# Designing a nanobody against a CBS domain-containing protein

The target is a CBS domain-containing protein from Actinomycetes.

Target sequence: MRARDLAVPFPTITVATSVLEAARLLAGHNLPGLIVVDAAGCPVTVLPGTQVLRLVIPGYCREDPTLARMIDEPSADMFLRGAEGRTVADLLPSERPEPPVVAPEATVLEVAAVMAQKRSPLVAVAPPRRPMVGGITLDALLDRMLAA

Starting nanobody, numbered sequentially along the chain: QVQLVESGGGSVQAGGSLRLSCAASGYTDSLYTMGWFRQAPGKEREGVAALLTGRDFKYYADSVKGRFTVSLDNAKNTVYLQMNSLKPEDTALYYCAASEHNVLALNDPLVKYYWGQGTQVTVSA

This is the structural model for those sequences.
């Protein structure tokens, strides 16, 4: 069994997707993360769900969550409104590690190894420099491995 | 290539319902996202709802969430928009759209769509 056999259609976003739309997509379907593609549909990165949260909360709250207790609800609403004009591109680092992407011919063990090494609950399946074929979640991978 | 044909538009009073249909034909094998956009007079076209064709992933604009439902009949390559509790501000020309991308976000400028001709929806107060 190869990665192409495990891959399923998986929603993507681009670097031009608004941060708020990305967060709504993640939450609306209980996704483990989001796959970011370029205009050609090629994977650029994968954002685990907690990484998407880092895009919408103030930096000082990420470093010390207890500081969020000092923010009243109207002020918290202003932070969320401040994110309305931002895109995924605005918040991605300029230098990124190689994304968790596997080739369609990758073995099941190879997929598991990439997820573990990258600490990602999700990998994109794509040929080199080609559009994404689909995604593999950690849950789907474990279900396949444990059913044997 | 890909042809999208909408139907089901019309006039209705506020609180009413309409169901839009969009039949896709041609080379549809690589259409991964289908959905609906609308354009009211004097405004920019905006995304309303979209789904992935291969799985039950759906996304809605905040202004329609809970009132509109997008669905797909794979056997007929037809996407539907069920519009309930219609309001005058829903008045617009509604366009069917399809993409070879798996991008489900609405209003993303990098996504290229095939477009239908549009069907008018008018909601009276």
């Amino acid at each position: 069994m190869r990665a192409r056999d495990l891959a399923v259609p998986f929603p993507t976003i681009t670097v031009a997707t608004s941060v708020l739309e990305a967060a709504r997509l993640l939450a609306g379907h209980n996704l483990p993360g989001l796959i970011v593609v370029d205009a050609a549909g090629c994977p650029v990165t994968v954002l685990p769900g907690t990484q998407v949260l880092r895009l919408v909360i103030p930096g000082y709250c990420r470093e010390d969550p207890t500081l969020a207790r000092m923010i009243d609800e109207p002020s918290a609403d202003m932070f969320l409104r401040g994110a309305e004009g931002r895109t995924v591109a605005d918040l991605l680092p300029s230098e990124r590690p190689e994304p968790p992407v596997v080739a369609p011919e990758a073995t099941v063990l190879e997929v598991a190894a990439v997820m573990a090494q990258k600490r990602s609950p999700l990998v994109a399946v794509a040929p080199p420099r080609r559009p994404m074929v689909g995604g593999i979640t950690l849950d789907a991978l474990l279900d396949r491995m444990l059913a044997a | 290539q890909v042809q999208l044909v909408e139907s089901g538009g019309g006039s209705v009073q506020a609180g009413g319902s309409l169901r839009l249909s969009c039949a896709a034909s041609g080379y549809t094998d690589s259409l991964y996202t289908m959905g609906w956009f609308r354009q009211a007079p004097g405004k920019e076209r905006e995304g309303v709802a979209a789904l992935l064709t291969g799985r039950d992933f759906k996304y809605y604009a905040d202004s329609v969430k809970g009132r509109f439902t997008v669905s797909l009949d794979n056997a007929k390559n037809t996407v539907y928009l069920q519009m309930n509790s219609l309001k005058p501000e829903d008045t617009a020309l509604y366009y069917c759209a399809a993409s070879e991308h798996n991008v489900l976000a609405l209003n993303d400028p990098l996504v290229k769509y095939y477009w239908g001709q549009g069907t008018q929806v008018t909601v009276s107060a």

All structures and outcomes here are computed predictions, and none has been measured.

## F to Y at position 57

What happens when this CDR2 ring gains a hydroxyl?

The candidate ranks about level with the starting design, which remains the running best. Both rings rest against the target's P11, H29 and L31, so the hydroxyl appears to add little.

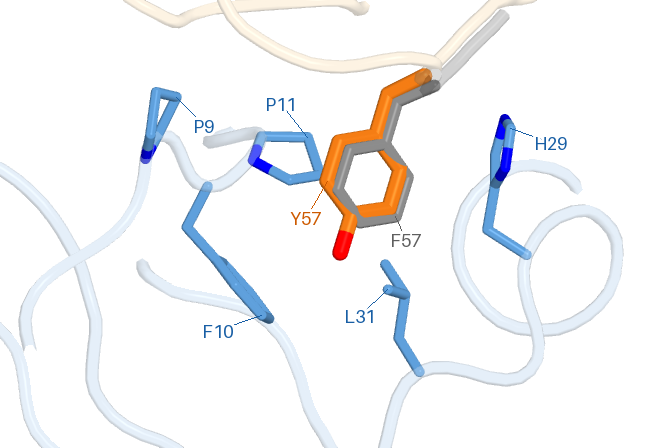
F to Y at binder position 57, with the old side chain gray, the new one orange and target residues, including P11, H29 and L31, blue. Each close-up shows one of several predicted models, with close polar atoms joined by dashes; the description keeps to bonds found in a majority of the models.

## L to N at position 52

How does a polar amide fare in place of this CDR2 leucine?

It ranks far lower and is dropped. L52 lies against the target's F10 and P11, whereas the asparagine candidate has no reliable predicted placement. An amide is probably a poor partner for those nonpolar rings.

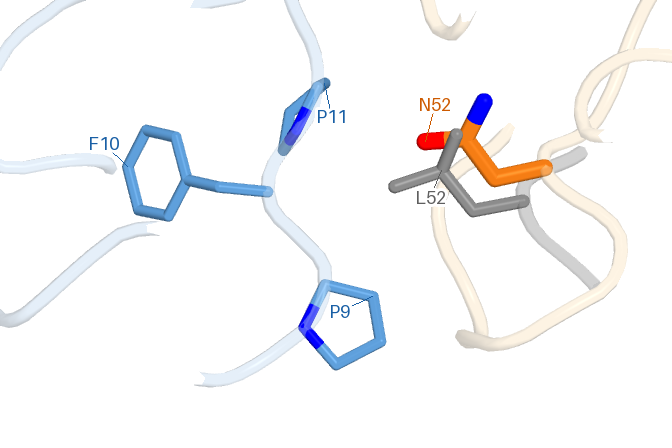
L to N at binder position 52, beside target P9, F10 and P11.

## L to I at position 52, R to Q at position 55, L to Q at position 104

What comes of combining two CDR2 swaps with one in CDR3?

The candidate is far inferior by the score and is set aside. In the running best, L52 meets target F10 and P11, R55 meets V8 and P9, and L104 meets P11 and L25. With the swaps, the docking becomes uncertain. Glutamine may be too polar at binder position 104, but no single swap can be blamed.

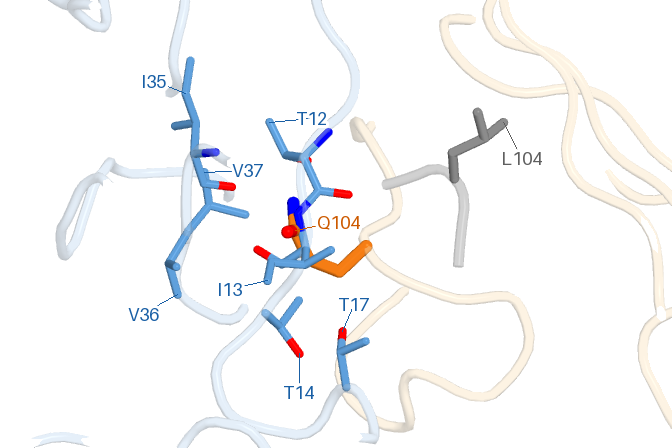
L to Q at binder position 104, overlaid on the earlier pose near target T12, I13 and T14.

## F to K at position 57

How does lysine compare with this CDR2 phenylalanine?

Lysine ranks much lower, so F57 stays. The ring covers the target's P11, H29 and L31, and without it the model cannot place the binder with confidence. This largely nonpolar patch likely accommodates a positive charge poorly.

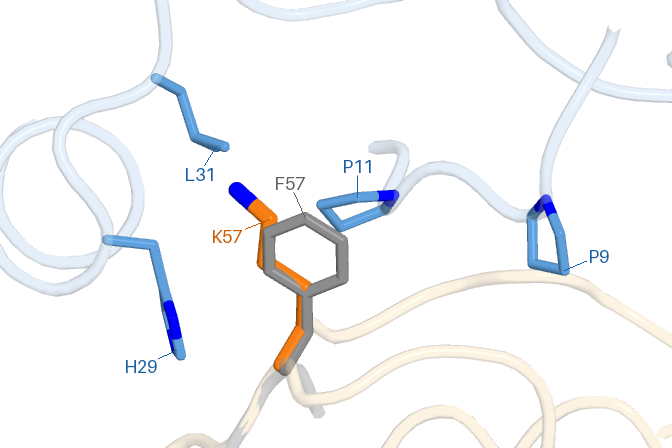
F to K at binder position 57, overlaid on the earlier pose near target P11, H29 and L31.

## R to V at position 55, Y to W at position 59, D to S at position 108

Where do these swaps in CDR2 and CDR3 leave the design?

They leave it far inferior by the score, and none is kept. The binder's R55 originally touches target V8 and P9, Y59 leans on the helix at E21, R24 and L25, and D108 hydrogen-bonds to T14 and T17. No dependable complex emerges afterward. Extra bulk at the helix or lost aspartate bonds could be responsible, but the effects cannot be separated.

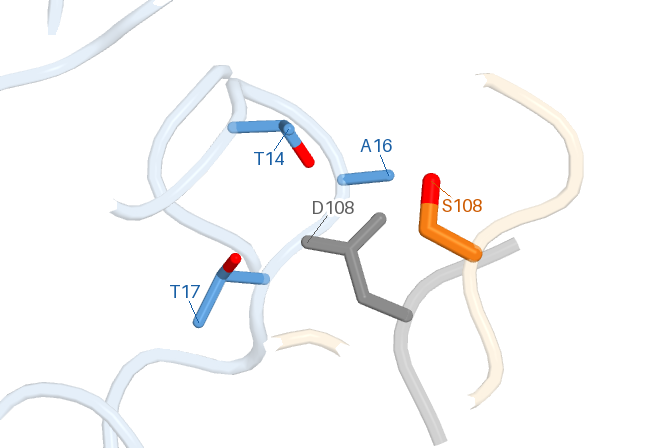
D to S at binder position 108, beside target T14, A16 and T17.

## V to S at position 103

What does a small polar side chain do at this CDR3 position?

The rank is essentially unchanged, and valine stays. Serine gives up valine's packing against target T12 and T14 but adds a hydrogen bond to the T12 backbone. Binder D108 draws closer to target T14 and T17, while binder N102 and L104 each lose a bond to T12. Gains and losses seem to cancel.

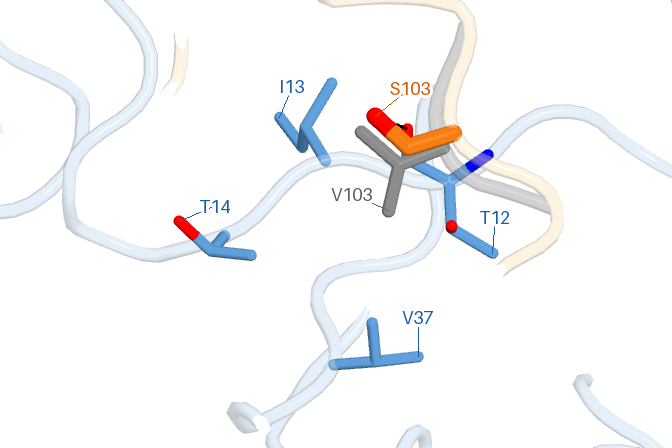
V to S at binder position 103, beside target T12, I13 and T14.

## L to I at position 104

Does it matter where this CDR3 side chain branches?

Isoleucine ranks higher, and the candidate becomes the running best. Like leucine, it sits against target P11 and L25 and pairs its backbone with T12. The differences lie nearby: binder F57 reaches target L25, binder Y59 trades target R24 for H29, and binder R55 leaves target V8. The new shape may let CDR2 settle better, though these contacts do not establish why.

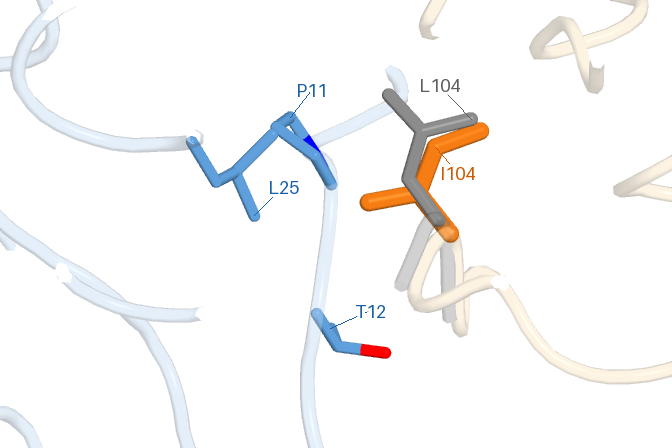
L to I at binder position 104, beside target P11, T12 and L25.

## H to L at position 101

With I104 in place, how does leucine fare at this CDR3 position?

It is much inferior by the score and is not adopted. H101 hydrogen-bonds to the backbone of target A39 and rests on A40, whereas leucine cannot make that bond and only grazes the loop. Binder V103 also loses its bond to target T12 and its contact with T14, and binder F57 leaves target L25. In this sequence, histidine may help steady CDR3.

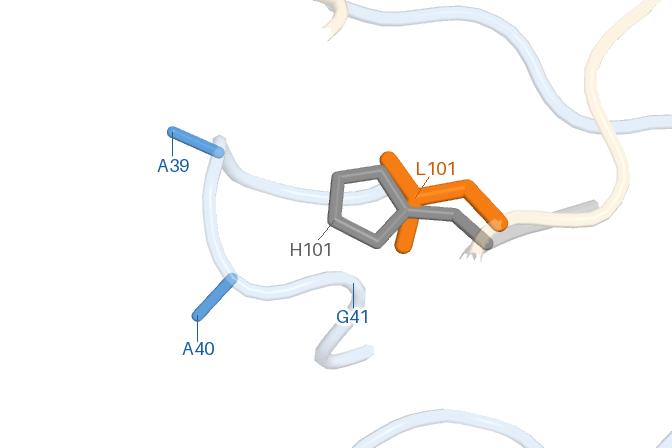
H to L at binder position 101, beside target A39, A40 and G41.

## N to Y at position 102

What follows when an aromatic ring replaces this CDR3 amide?

The candidate is superior by the score and takes over as the running best. Asparagine bonds through its backbone to target T12 and touches M132. Tyrosine preserves those bonds, spreads across P9, T12, M132 and V133, and hydrogen-bonds to the V133 backbone. The ring probably fills space between the target's loop and strand that asparagine leaves open.

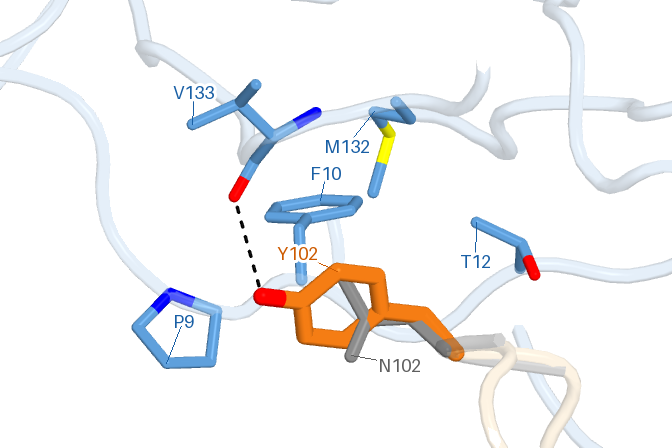
N to Y at binder position 102, beside target P9, T12, M132 and V133.

## N to G at position 107

What is the effect of removing this CDR3 side chain?

Glycine ranks lower, so N107 stays. Either residue merely brushes the target's E21, and the contacts do not explain the drop. Glycine may make the loop too flexible.

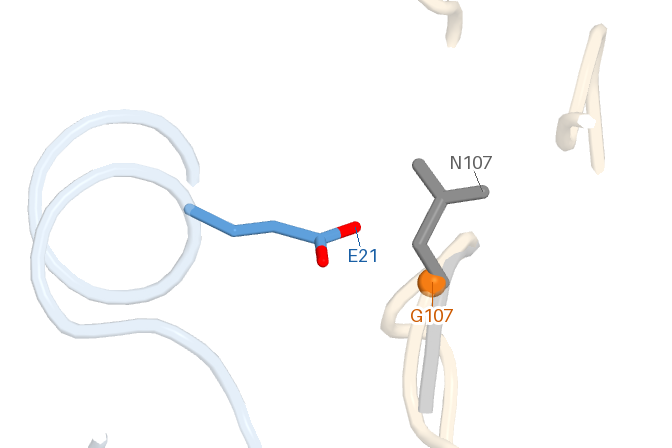
N to G at binder position 107, near target E21.

## H to L at position 101, beside Y102

How does this swap fare with tyrosine next door?

This time the candidate ties, roughly, with the running best, which keeps H101. Here histidine only rests against target A40, without its earlier bond to A39, and leucine skims A39, A40 and G41. With that bond already absent and binder Y102 making broad contact, there seems to be less to lose.

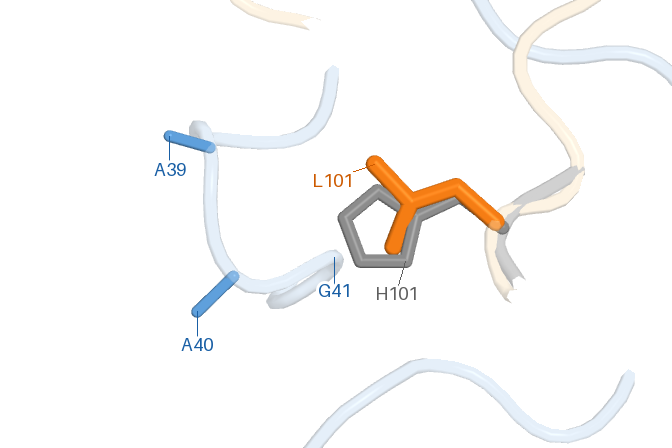
H to L at binder position 101, near target A39, A40 and G41.

## R to F at position 55, F to V at position 57, Y to I at position 102

How do these nonpolar replacements in CDR2 and CDR3 perform together?

Their candidate ranks far lower and is discarded. The swaps remove R55's hydrogen bond to the target's P9 backbone, F57's ring against target P11, L25, H29 and L31, and Y102's ring against target P9, M132 and V133. The resulting pose is unreliable. Smaller, branched side chains may underfill the ring sites, though each swap's share is unknown.

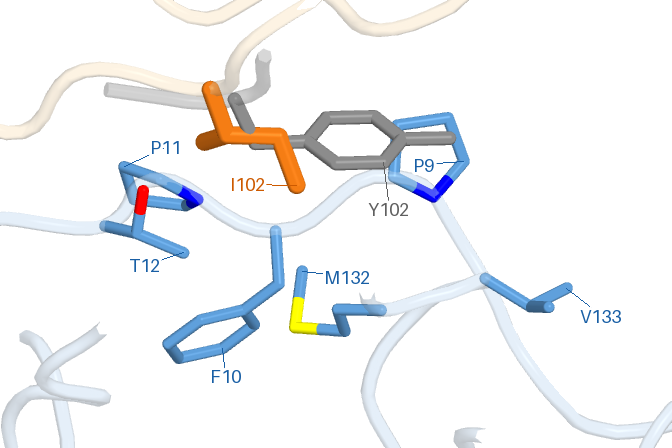
Y to I at binder position 102, overlaid on the earlier pose near target P9, T12, M132 and V133.

## L to F at position 106

What does extra bulk do at this CDR3 position?

Phenylalanine is inferior by the score, and leucine is retained. Both hydrogen-bond to target E21 through the backbone, and the ring finds no packing partner of its own. Binder A105 even gains contact with E21, so the contacts leave the decline unexplained.

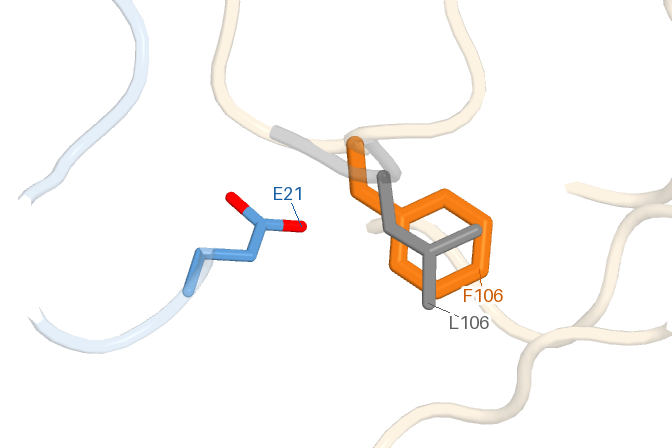
L to F at binder position 106, near target E21.

## L to F at position 52, L to F at position 106, D to H at position 108

What happens when rings enter at these CDR2 and CDR3 sites?

The candidate falls far lower in rank, and the running best stands. Beforehand, L52 fits against target P9, F10 and P11, L106 bonds to target E21, and D108 bonds to target T14 and T17. Afterward, the binder has no trustworthy placement. F106 already ranks lower alone, and crowding at 52 or disrupted bonds at 108 may add to the cost.

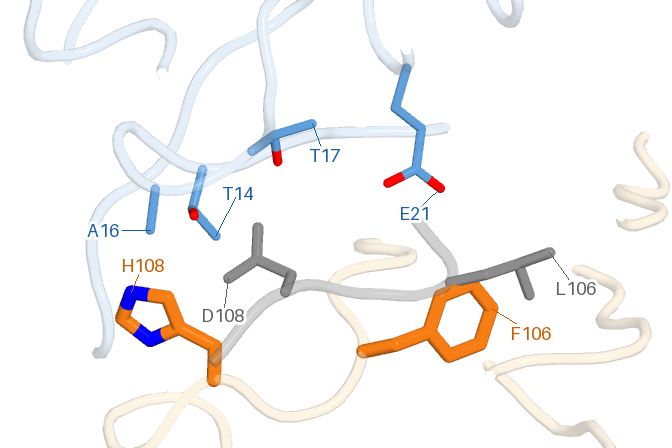
D to H at binder position 108 and L to F at 106, overlaid on the earlier pose near target T14, A16, T17 and E21.

## F to M at position 57, H to L at position 101, Y to F at position 102

How does the design respond to this mix of CDR2 and CDR3 swaps?

It ranks higher, and all three swaps enter the running best. M57 keeps the old ring's contacts with target P11, H29 and L31 but not L25. L101 has only glancing contact around target A40. F102 retains the packing on target P9, T12, M132 and V133 and the backbone pairing with T12, while giving up tyrosine's other hydrogen bonds. Binder Y59 shifts from target H29 to R24 and loses a bond to E21. Nonpolar fit may outweigh the lost bonds, but this comparison credits only the combination.

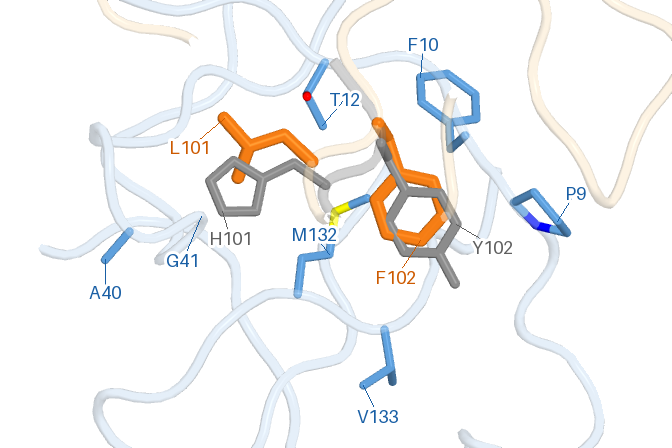
Y to F at binder position 102 and H to L at 101, beside target P9, T12, A40, M132 and V133.

## Y to F at position 32

What does removing a hydroxyl in CDR1 do?

By the score it makes little difference, and Y32 stays. Tyrosine only just reaches the target's M132, and phenylalanine makes no consistent contact, suggesting a peripheral position.

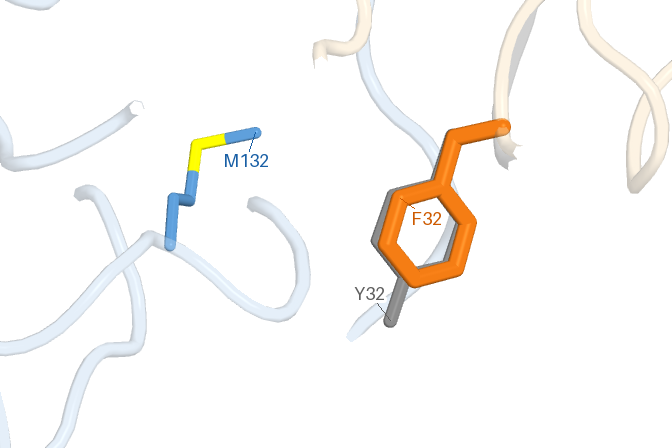
Y to F at binder position 32, near target M132.

## F to Y at position 102

How does tyrosine fare here alongside M57 and L101?

It is far inferior by the score, so F102 stays. Tyrosine regains hydrogen bonds to target T12 and the V133 backbone, and its packing shifts from V133 toward F10. The contacts do not clearly explain so large a fall, although the hydroxyl may nudge the ring out of position. This swap isolates a preference for phenylalanine with these neighbors.

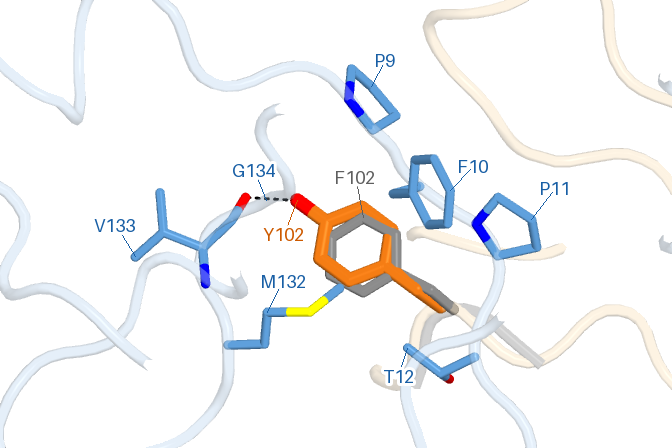
F to Y at binder position 102, beside target P9, F10, T12, M132 and V133.

## The overall best design

The overall best carries M57, L101, F102 and I104. It ranks far higher than the start, and its interface is predicted with confidence.

Final sequence: QVQLVESGGGSVQAGGSLRLSCAASGYTDSLYTMGWFRQAPGKEREGVAALLTGRDMKYYADSVKGRFTVSLDNAKNTVYLQMNSLKPEDTALYYCAASELFVIALNDPLVKYYWGQGTQVTVSA

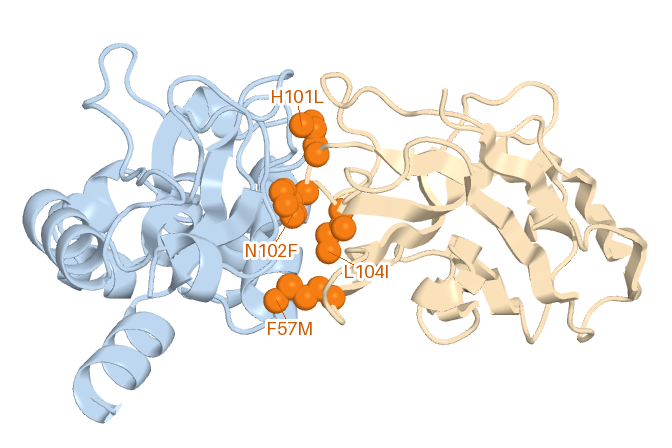
The whole final complex, with the target pale blue, the binder pale orange and side chains that differ from the start as orange spheres.

## What this target wants from a binder

The predictions favor nonpolar side chains around the target's P9 to T12 loop. Binder position 102 does best with an aromatic ring spanning target P9, T12, M132 and V133, specifically phenylalanine when M57 and L101 are present. Isoleucine is favored at 104, against target L25, and leucine at 52, against target P9 to P11. Position 57 accepts phenylalanine or tyrosine, or methionine in the final combination.

Polar contacts surround this core. Binder R55 bonds to the target's P9 backbone, and D108 to target T14 and T17. Along the target helix, binder Y59 supplies packing, D62 forms a salt bridge with R24, and the backbones of K58 and L106 bond to H29 and E21, respectively. The side chains in this group are worth preserving, although only L106 is tested alone.

The predictions disfavor asparagine at binder position 52, lysine at 57, phenylalanine at 106 and glycine at 107. Positions 32 and 103 tolerate the swaps tried, while leucine at 101 is acceptable only in candidates with a ring at 102. An added hydrogen bond does not by itself promise stronger predicted binding, so each swap is best judged together with its neighbors.